# Shaping a Minibinder Interface with ParE

The target is the plasmid stabilization system protein ParE from Mucilaginibacter: MHFDVIFSDEADDTFECIGEQIMAKWSEKELKEFRRRAYKVTEIISKFPLIFQAVNKAQTVRKAFVHKNCSMFYRVGDTYIEVLFFWDNRQDPIFL

The starting design is an 82-residue minibinder: MSKELKEQIKMLKENLELDPNKLSPEFINLLKAAKEYLKKEKYGKASKKLKKKVEPLSLETIKMLAVVLDIYKEMKARKANQ

In silico complex, binder last:
């Protein structure tokens, strides 16, 4: 019942970008916690791909919080989950 | 309940605190099935249909889902009173 989780190129880029911002403003401790939380979210959605509601009308994009300031957006394929991007909730909202 | 599952409960609780309506109907139905399974299987009365709903999950995971349902209900009730 575990779906494979893959990261898109944009997911890798946004994950690293948010990590760099955390390291610049806080410390390595907060960066490690952010990464740990992100991996825990991927474990949860791997077990329960449909756990979180879709955020668009087409029901193709779902949102999970990593913490109050960061969201993970993903889609559910037939046998896999694709993490689409991470979003810093303190930035301008994504138009959808 | 293992340390790993306790951490999953904590993460889910934090997600629910941000938005208690975040969980999908499909997952809420699984939470309800898990709690019903635990209640009925204590007396050996879980139906074949109910067992099938939770079949791929370990007993430890089913117990975790029942805890998550309790948290979800508490947060829904708290938001309704605001």
């Amino acid at each position: 019942m575990h779906f494979d989780v893959i990261f898109s190129d944009e997911a890798d880029d946004t994950f690293e970008c948010i990590g760099e911002q955390i390291m610049a403003k806080w410390s390595e401790k907060e960066l490690k916690e952010f990464r740990r939380r992100a991996y825990k979210v991927t474990e949860i959605i791997s077990k329960f791909p449909l756990i979180f509601q879709a955020v668009n009308k087409a029901q193709t994009v779902r949102k999970a919080f990593v913490h109050k300031n960061c969201s993970m957006f993903y889609r559910v394929g037939d046998t896999y989950i694709e993490v689409l991007f991470f979003w810093d909730n303190r930035q301008d909202p994504i138009f959808l | 309940m293992s340390k790993e599952l306790k951490e999953q409960i904590k993460m889910l609780k934090e997600n629910l605190e941000l938005d208690p309506n975040k969980l999908s109907p499909e997952f809420i139905n699984l939470l309800k099935a898990a709690k019903e399974y635990l209640k009925k299987e204590k007396y050996g009365k879980a139906s074949k249909k109910l067992k099938k709903k939770v079949e791929p999950l370990s007993l430890e995971t089913i117990k975790m889902l029942a805890v998550v349902l309790d948290i979800y209900k508490e947060m829904k009730a708290r938001k309704a009173n605001q």

The site on ParE runs from a helix bearing R36, R37, K40, V41 and I44, through a largely hydrophobic loop containing F48, L50, I51, F52 and Q53, to a strand carrying F65. The binder meets it with helix 1, the loop that follows, and helices 2 and 4.

All structures and binding outcomes here are computed rather than measured. Each candidate adds one binder mutation to the best design so far and is compared with that design; only improvements are carried forward.

## The target's hydrophobic loop

The first candidate, L65I, alters a helix 4 leucine that rests against target F48. In this variant, predicted binding is far weaker than in the starting design. No reliable pose emerges, but isoleucine branches closer to the backbone, which may suit both the helix and the local packing less well.

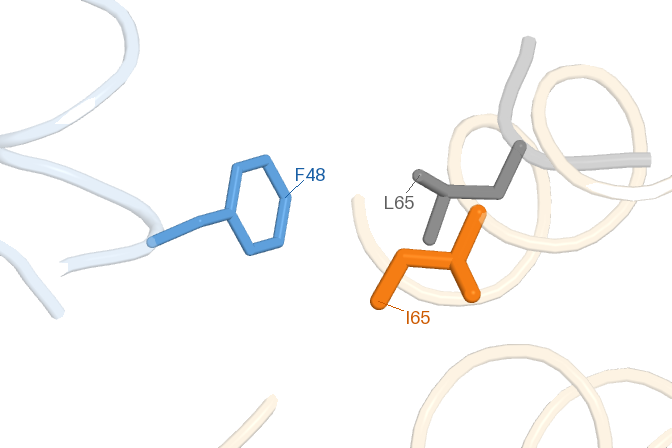
L65I beside target F48, with the old side chain in gray, the new one in orange and the target in blue. The close-ups each come from a single predicted structure, whose polar contacts are dashed; the discussion ignores those that don't recur across predictions.

S24D changes a loop serine that touches target Q53 and hydrogen-bonds to the target backbone, at L50 through its side chain and at I51 through its own backbone. The mutation is predicted to impair binding severely, and the complex cannot be modelled confidently. Aspartate probably fails to replace the hydroxyl as a hydrogen-bond donor, while adding a charge that is costly to bury.

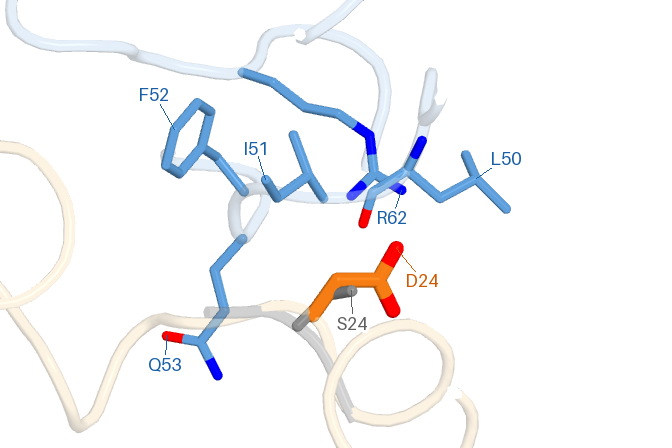
S24D laid onto the earlier design's pose, near target L50, I51, Q53 and R62.

L23V shortens the neighboring loop leucine, which lies against target I51 and F52. The variant is expected to associate less readily than the best design so far. Its contacts are uncertain, though valine may lack the reach to cover these hydrophobic side chains.

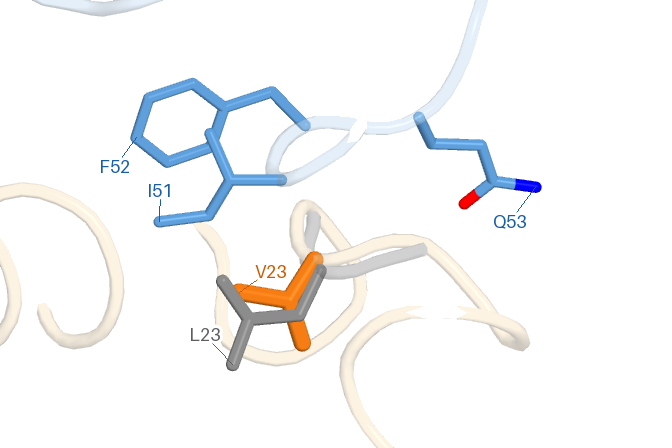
L23V with target I51, F52 and Q53.

S24I replaces the serine hydroxyl that bonds to target L50 with a branched hydrocarbon. With it in place, the binder is predicted to underperform by a wide margin, and its placement is unresolved. Hydrophobic bulk seems a poor substitute for the hydrogen bond, even beside a hydrophobic loop.

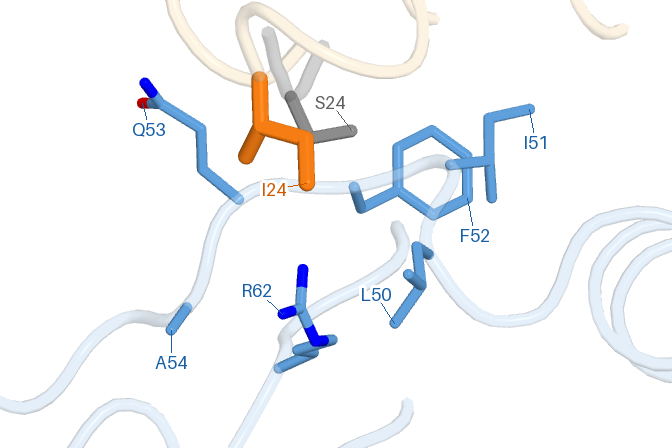
S24I superimposed on the earlier pose, with target L50, I51, F52 and Q53.

L12F puts an aromatic ring in helix 1, where leucine nestles among target I44, I51 and F52. Assessed against the target, the variant shows a large loss in computed affinity. There is no dependable pose to inspect, but the ring is plausibly too big for this space.

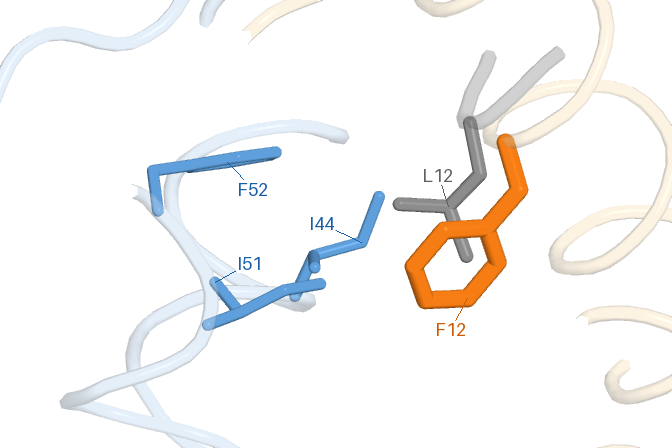
L12F among target I44, I51 and F52.

S24L exchanges the serine bonded to the target's L50 and I51 backbone for leucine. Modelled binding is much weaker than in the best design so far, with no trustworthy arrangement of the two chains. Since leucine branches farther out than isoleucine, branching near the backbone is unlikely to be the whole problem; both lose the hydroxyl and add volume.

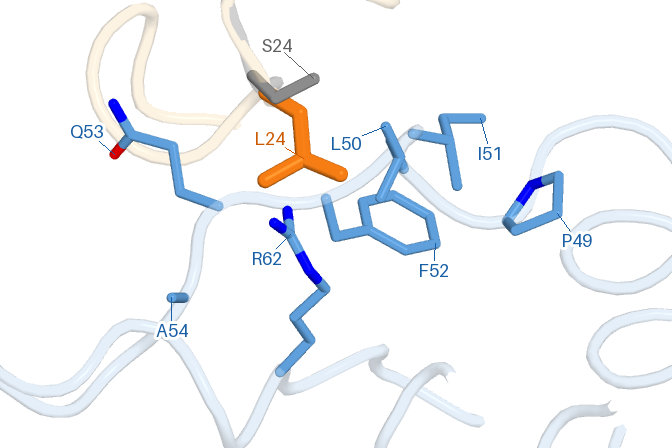
S24L laid onto the earlier pose, alongside target P49 through A54 and R62.

L30K places lysine in helix 2, where leucine contacts target F48. When introduced into this binder, it greatly impairs predicted binding. The new contacts cannot be assigned, but a charged amine would probably lose favorable contact with water in the nonpolar cluster around that ring.

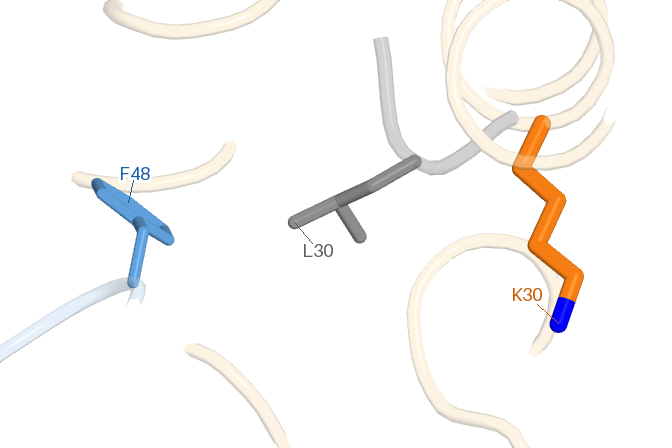
L30K overlaid on the earlier pose, next to target F48.

S24Y moves the hydroxyl that bonds to target L50 onto the end of an aromatic ring. The variant is predicted to associate far less readily, and no clear binding geometry results. A hydroxyl alone appears insufficient: it probably has to sit close to the binder's backbone, as it does in serine.

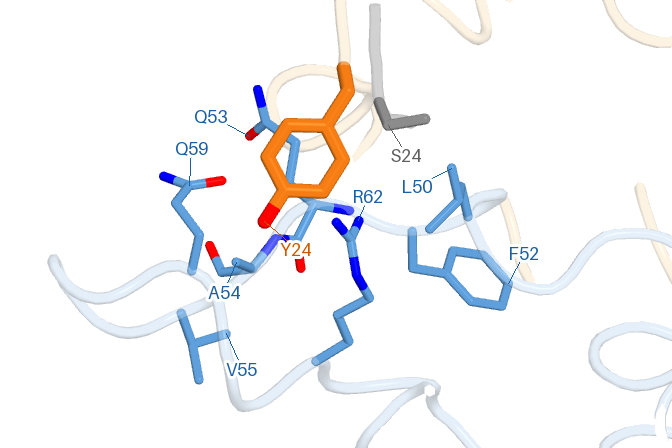
S24Y laid onto the earlier pose, near target L50, Q53, V55, Q59 and R62.

L57Y changes a leucine in the loop before helix 4 that only grazes target F48. With tyrosine in place, the binder outperforms the best design so far in predicted binding, and L57Y is carried forward. Y57 now packs against target F48, joining binder F27, L30, T61, M64 and L65. The longer aromatic side chain likely covers surface that leucine can hardly reach.

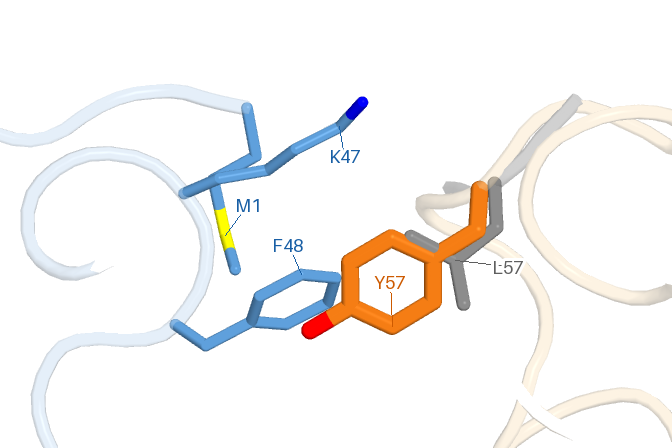
L57Y with target M1, K47 and F48.

## Helix 2 against target F48 and I51

F27D, made on the L57Y design, replaces a helix 2 phenylalanine that sits against target F48 and I51. This variant shows a large predicted loss in affinity and has no well-defined pose. The likely cost is twofold: a broad nonpolar contact disappears, and a carboxylate faces hydrophobic side chains.

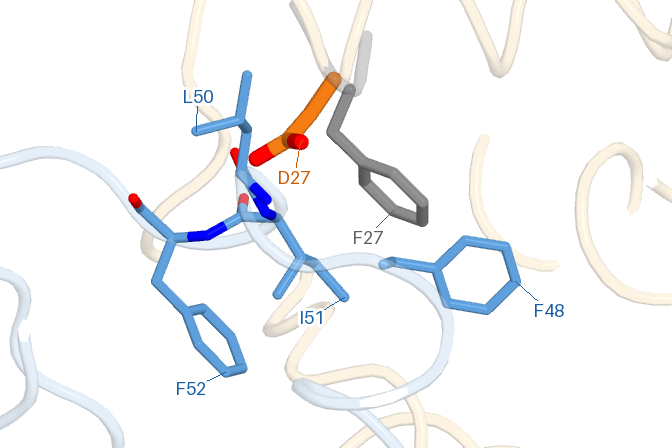
F27D superimposed on the earlier pose, with target F48, L50, I51 and F52.

F27W enlarges the ring that contacts target F48 and I51. In this variant, computed binding is far weaker than in the best design so far. The structure is uncertain, but the result suggests that aromatic character is not enough, and that the larger indole fits poorly.

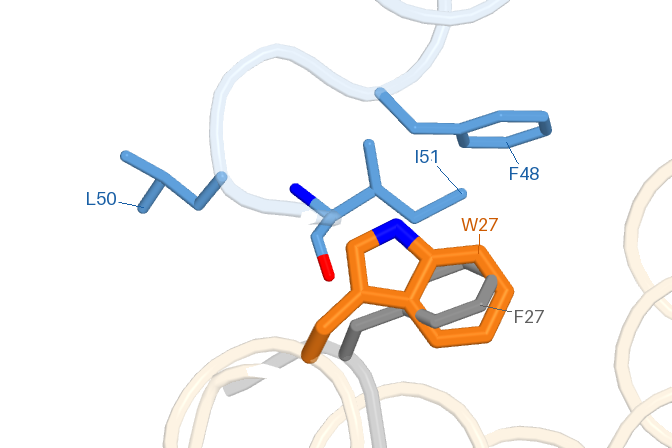
F27W beside target F48, L50 and I51.

F27E puts a flexible acidic side chain where phenylalanine meets target F48 and I51. The mutation is expected to impair binding sharply, and it leaves the interface unresolved. Although longer than aspartate, glutamate presumably does just as little to replace the ring's packing.

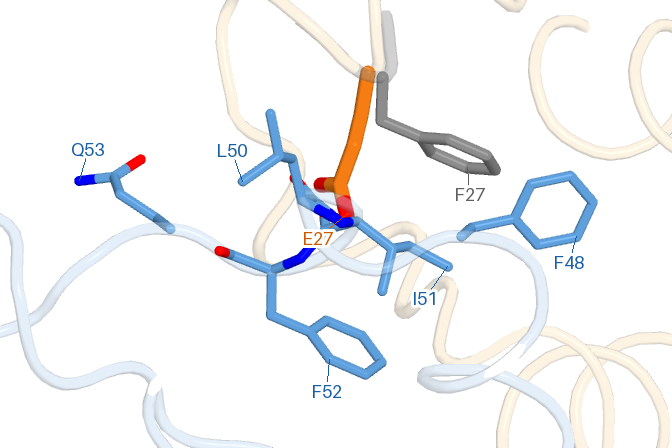
F27E laid onto the earlier pose, near target F48 and L50 through Q53.

## Helices 1 and 2 across the site

L12I rearranges the branching of the helix 1 leucine that touches target I44, I51 and F52. The variant is predicted to associate far more readily than the best design so far, so L12I is kept alongside L57Y. I12 contacts target I44 and I51 but no longer F52, and the contacts alone do not explain the gain. Taken with L12F, the result suggests that this position is sensitive to side-chain shape.

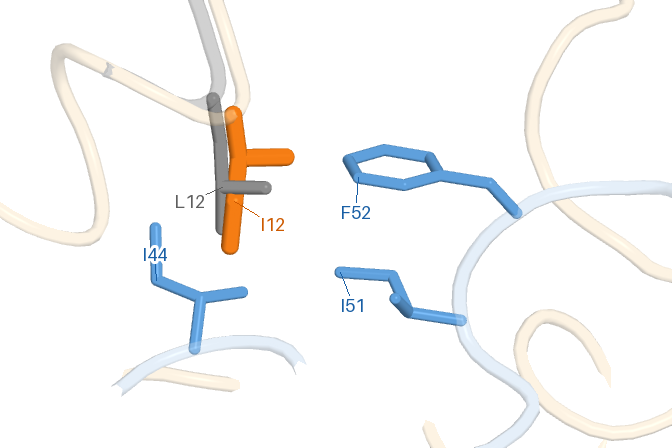
L12I among target I44, I51 and F52.

L18P, made on the L12I/L57Y design, changes a leucine near the end of helix 1 that leans on target F65. With proline in place, the binder falls far behind in predicted binding. P18 still touches target F65, and binder S24 gains contact with target F52. Binder K22 loses a hydrogen bond to the backbone of target K63, while binder E4 no longer lies near the like-charged target E43. These mixed shifts do not readily explain so large a loss; proline, lacking a backbone amide hydrogen, may distort the helix and adjoining loop.

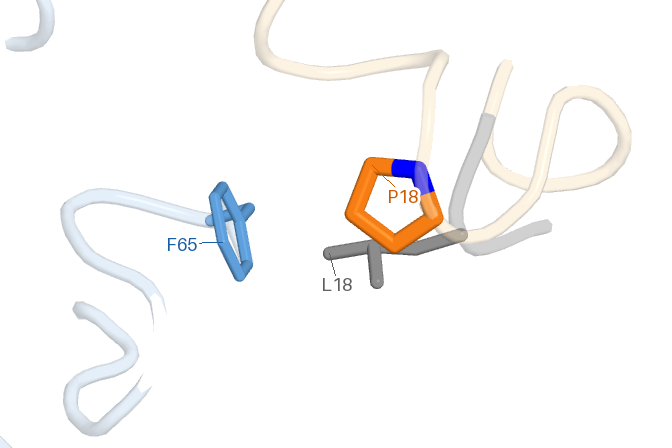
L18P next to target F65.

F27V substitutes a small hydrophobic residue for the helix 2 ring resting on target F48 and I51. Against the target, the variant registers a large drop in computed affinity. No convincing pose is available, but valine probably leaves much of the ring's space empty.

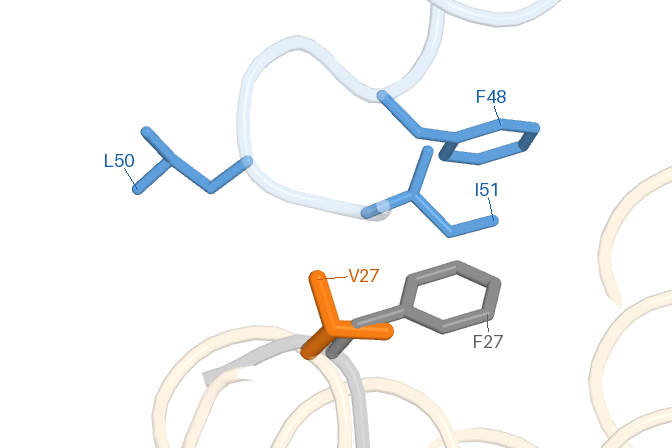
F27V with target F48, L50 and I51.

M11D replaces a helix 1 methionine that lies along target R37 and I44. Predicted binding in this variant is much weaker than in the best design so far, and its geometry remains in doubt. Aspartate could in principle pair with the arginine, but losing methionine's long nonpolar surface and partly burying a charge probably cost more.

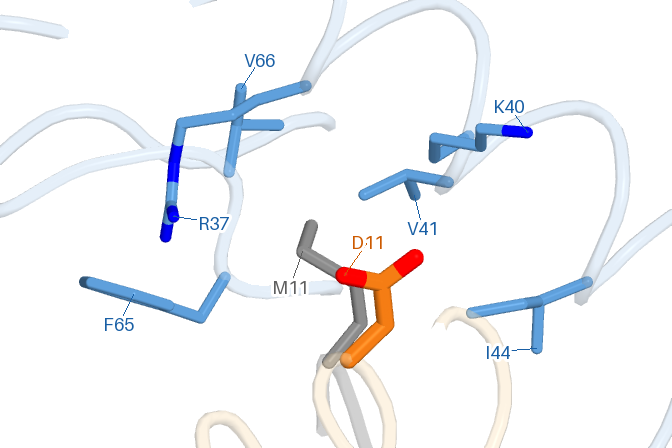
M11D overlaid on the earlier pose, with target R37, K40, V41, I44 and F65.

F27L offers target F48 and I51 a leucine in place of the phenylalanine they contact. When introduced, it strongly impairs modelled binding, and the binder cannot be placed with confidence. Since smaller, larger and acidic replacements all fare badly, the site appears to favor phenylalanine's particular size and flat shape.

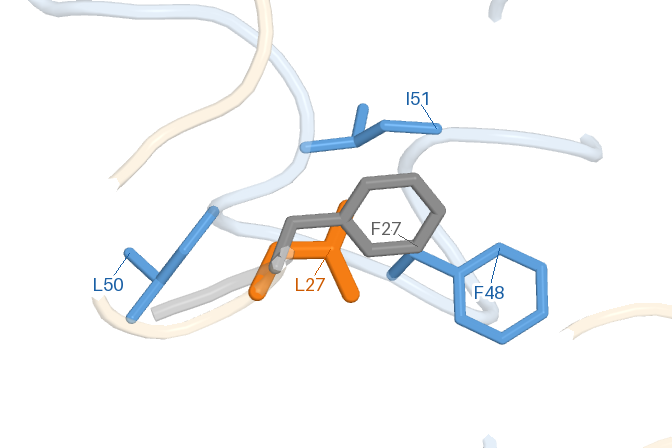
F27L beside target F48, L50 and I51.

## The binder loop along the target backbone

S24M puts a flexible, unbranched side chain at the serine that hydrogen-bonds to target L50 and I51. The variant is expected to associate less readily than the best design so far. M24 keeps the backbone bond to target I51 and touches L50, I51, F52 and Q53, but the hydrogen bond to L50 is gone. Binder M11 also loses contact with target I44, and binder E26 with target L50. The added packing apparently cannot make up for a small, well-placed hydroxyl, consistent with the other mutations here.

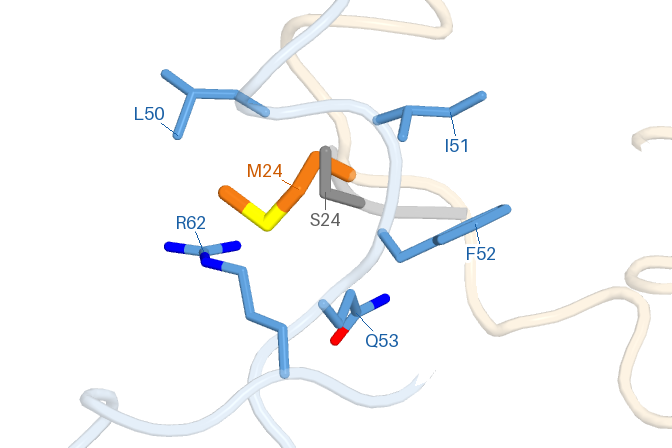
S24M with target L50 through Q53 and R62.

K22A trims a loop lysine that touches target F52, hydrogen-bonds to the backbone of target K63, and pairs backbone to backbone with target Q53. With alanine in place, the binder is predicted to outperform the best design so far, and the mutation is kept. A22 retains only the backbone bond to Q53. Binder D19 now contacts target F65 and binder S24 gains a side-chain hydrogen bond to the backbone of target I51, although binder I12 loses contact with target I44. The smaller residue may let the loop settle more favorably against the target.

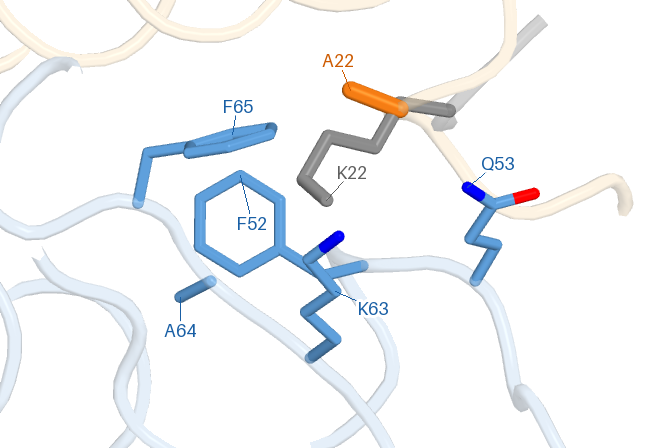
K22A near target F52, Q53, K63, A64 and F65.

## What ParE wants from a binder

The best design overall is L12I/K22A/L57Y, which has a confidently modelled interface and far better predicted binding than the start.

Its sequence is: MSKELKEQIKMIKENLELDPNALSPEFINLLKAAKEYLKKEKYGKASKKLKKKVEPYSLETIKMLAVVLDIYKEMKARKANQ

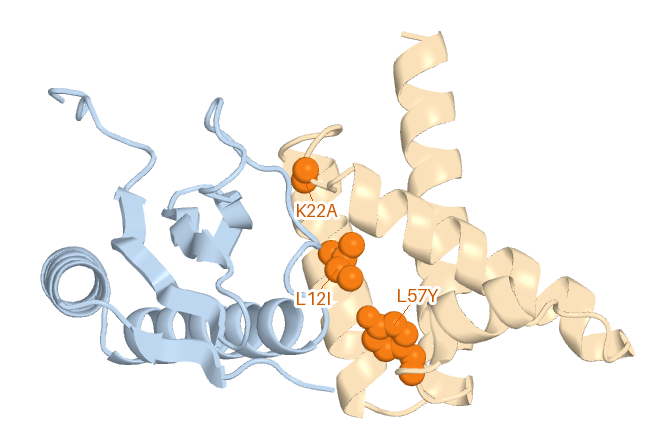
The whole final complex, with the target in pale blue, the binder in pale orange and the side chains of L12I/K22A/L57Y as orange spheres.

The predictions favor a closely fitted hydrophobic surface around target F48 and I51. Binder F27 touches both, while L30, T61, M64 and L65 surround F48. Phenylalanine is preferred at 27, leucine at 30 and 65, and a tyrosine at 57 extends the cluster.

On helix 1, they favor methionine at 11 against target R37, V41 and I44, isoleucine at 12 against target I51, and leucine at 18 against target F65. Binder E7 and E14 form salt bridges with target R36 and R37, respectively, and binder N15 hydrogen-bonds to the backbone of target F65, though no candidate tests these three positions.

In the following loop, they favor a small alanine at 22, a leucine at 23 that reaches target F52, and serine at 24 to hydrogen-bond with the target backbone. They disfavor charge at binder positions 11, 27 and 30, extra bulk at 12, 24 and 27, and proline at 18. Even conservative hydrophobic exchanges depend on their surroundings: leucine to isoleucine greatly strengthens predicted binding at position 12 and greatly weakens it at position 65.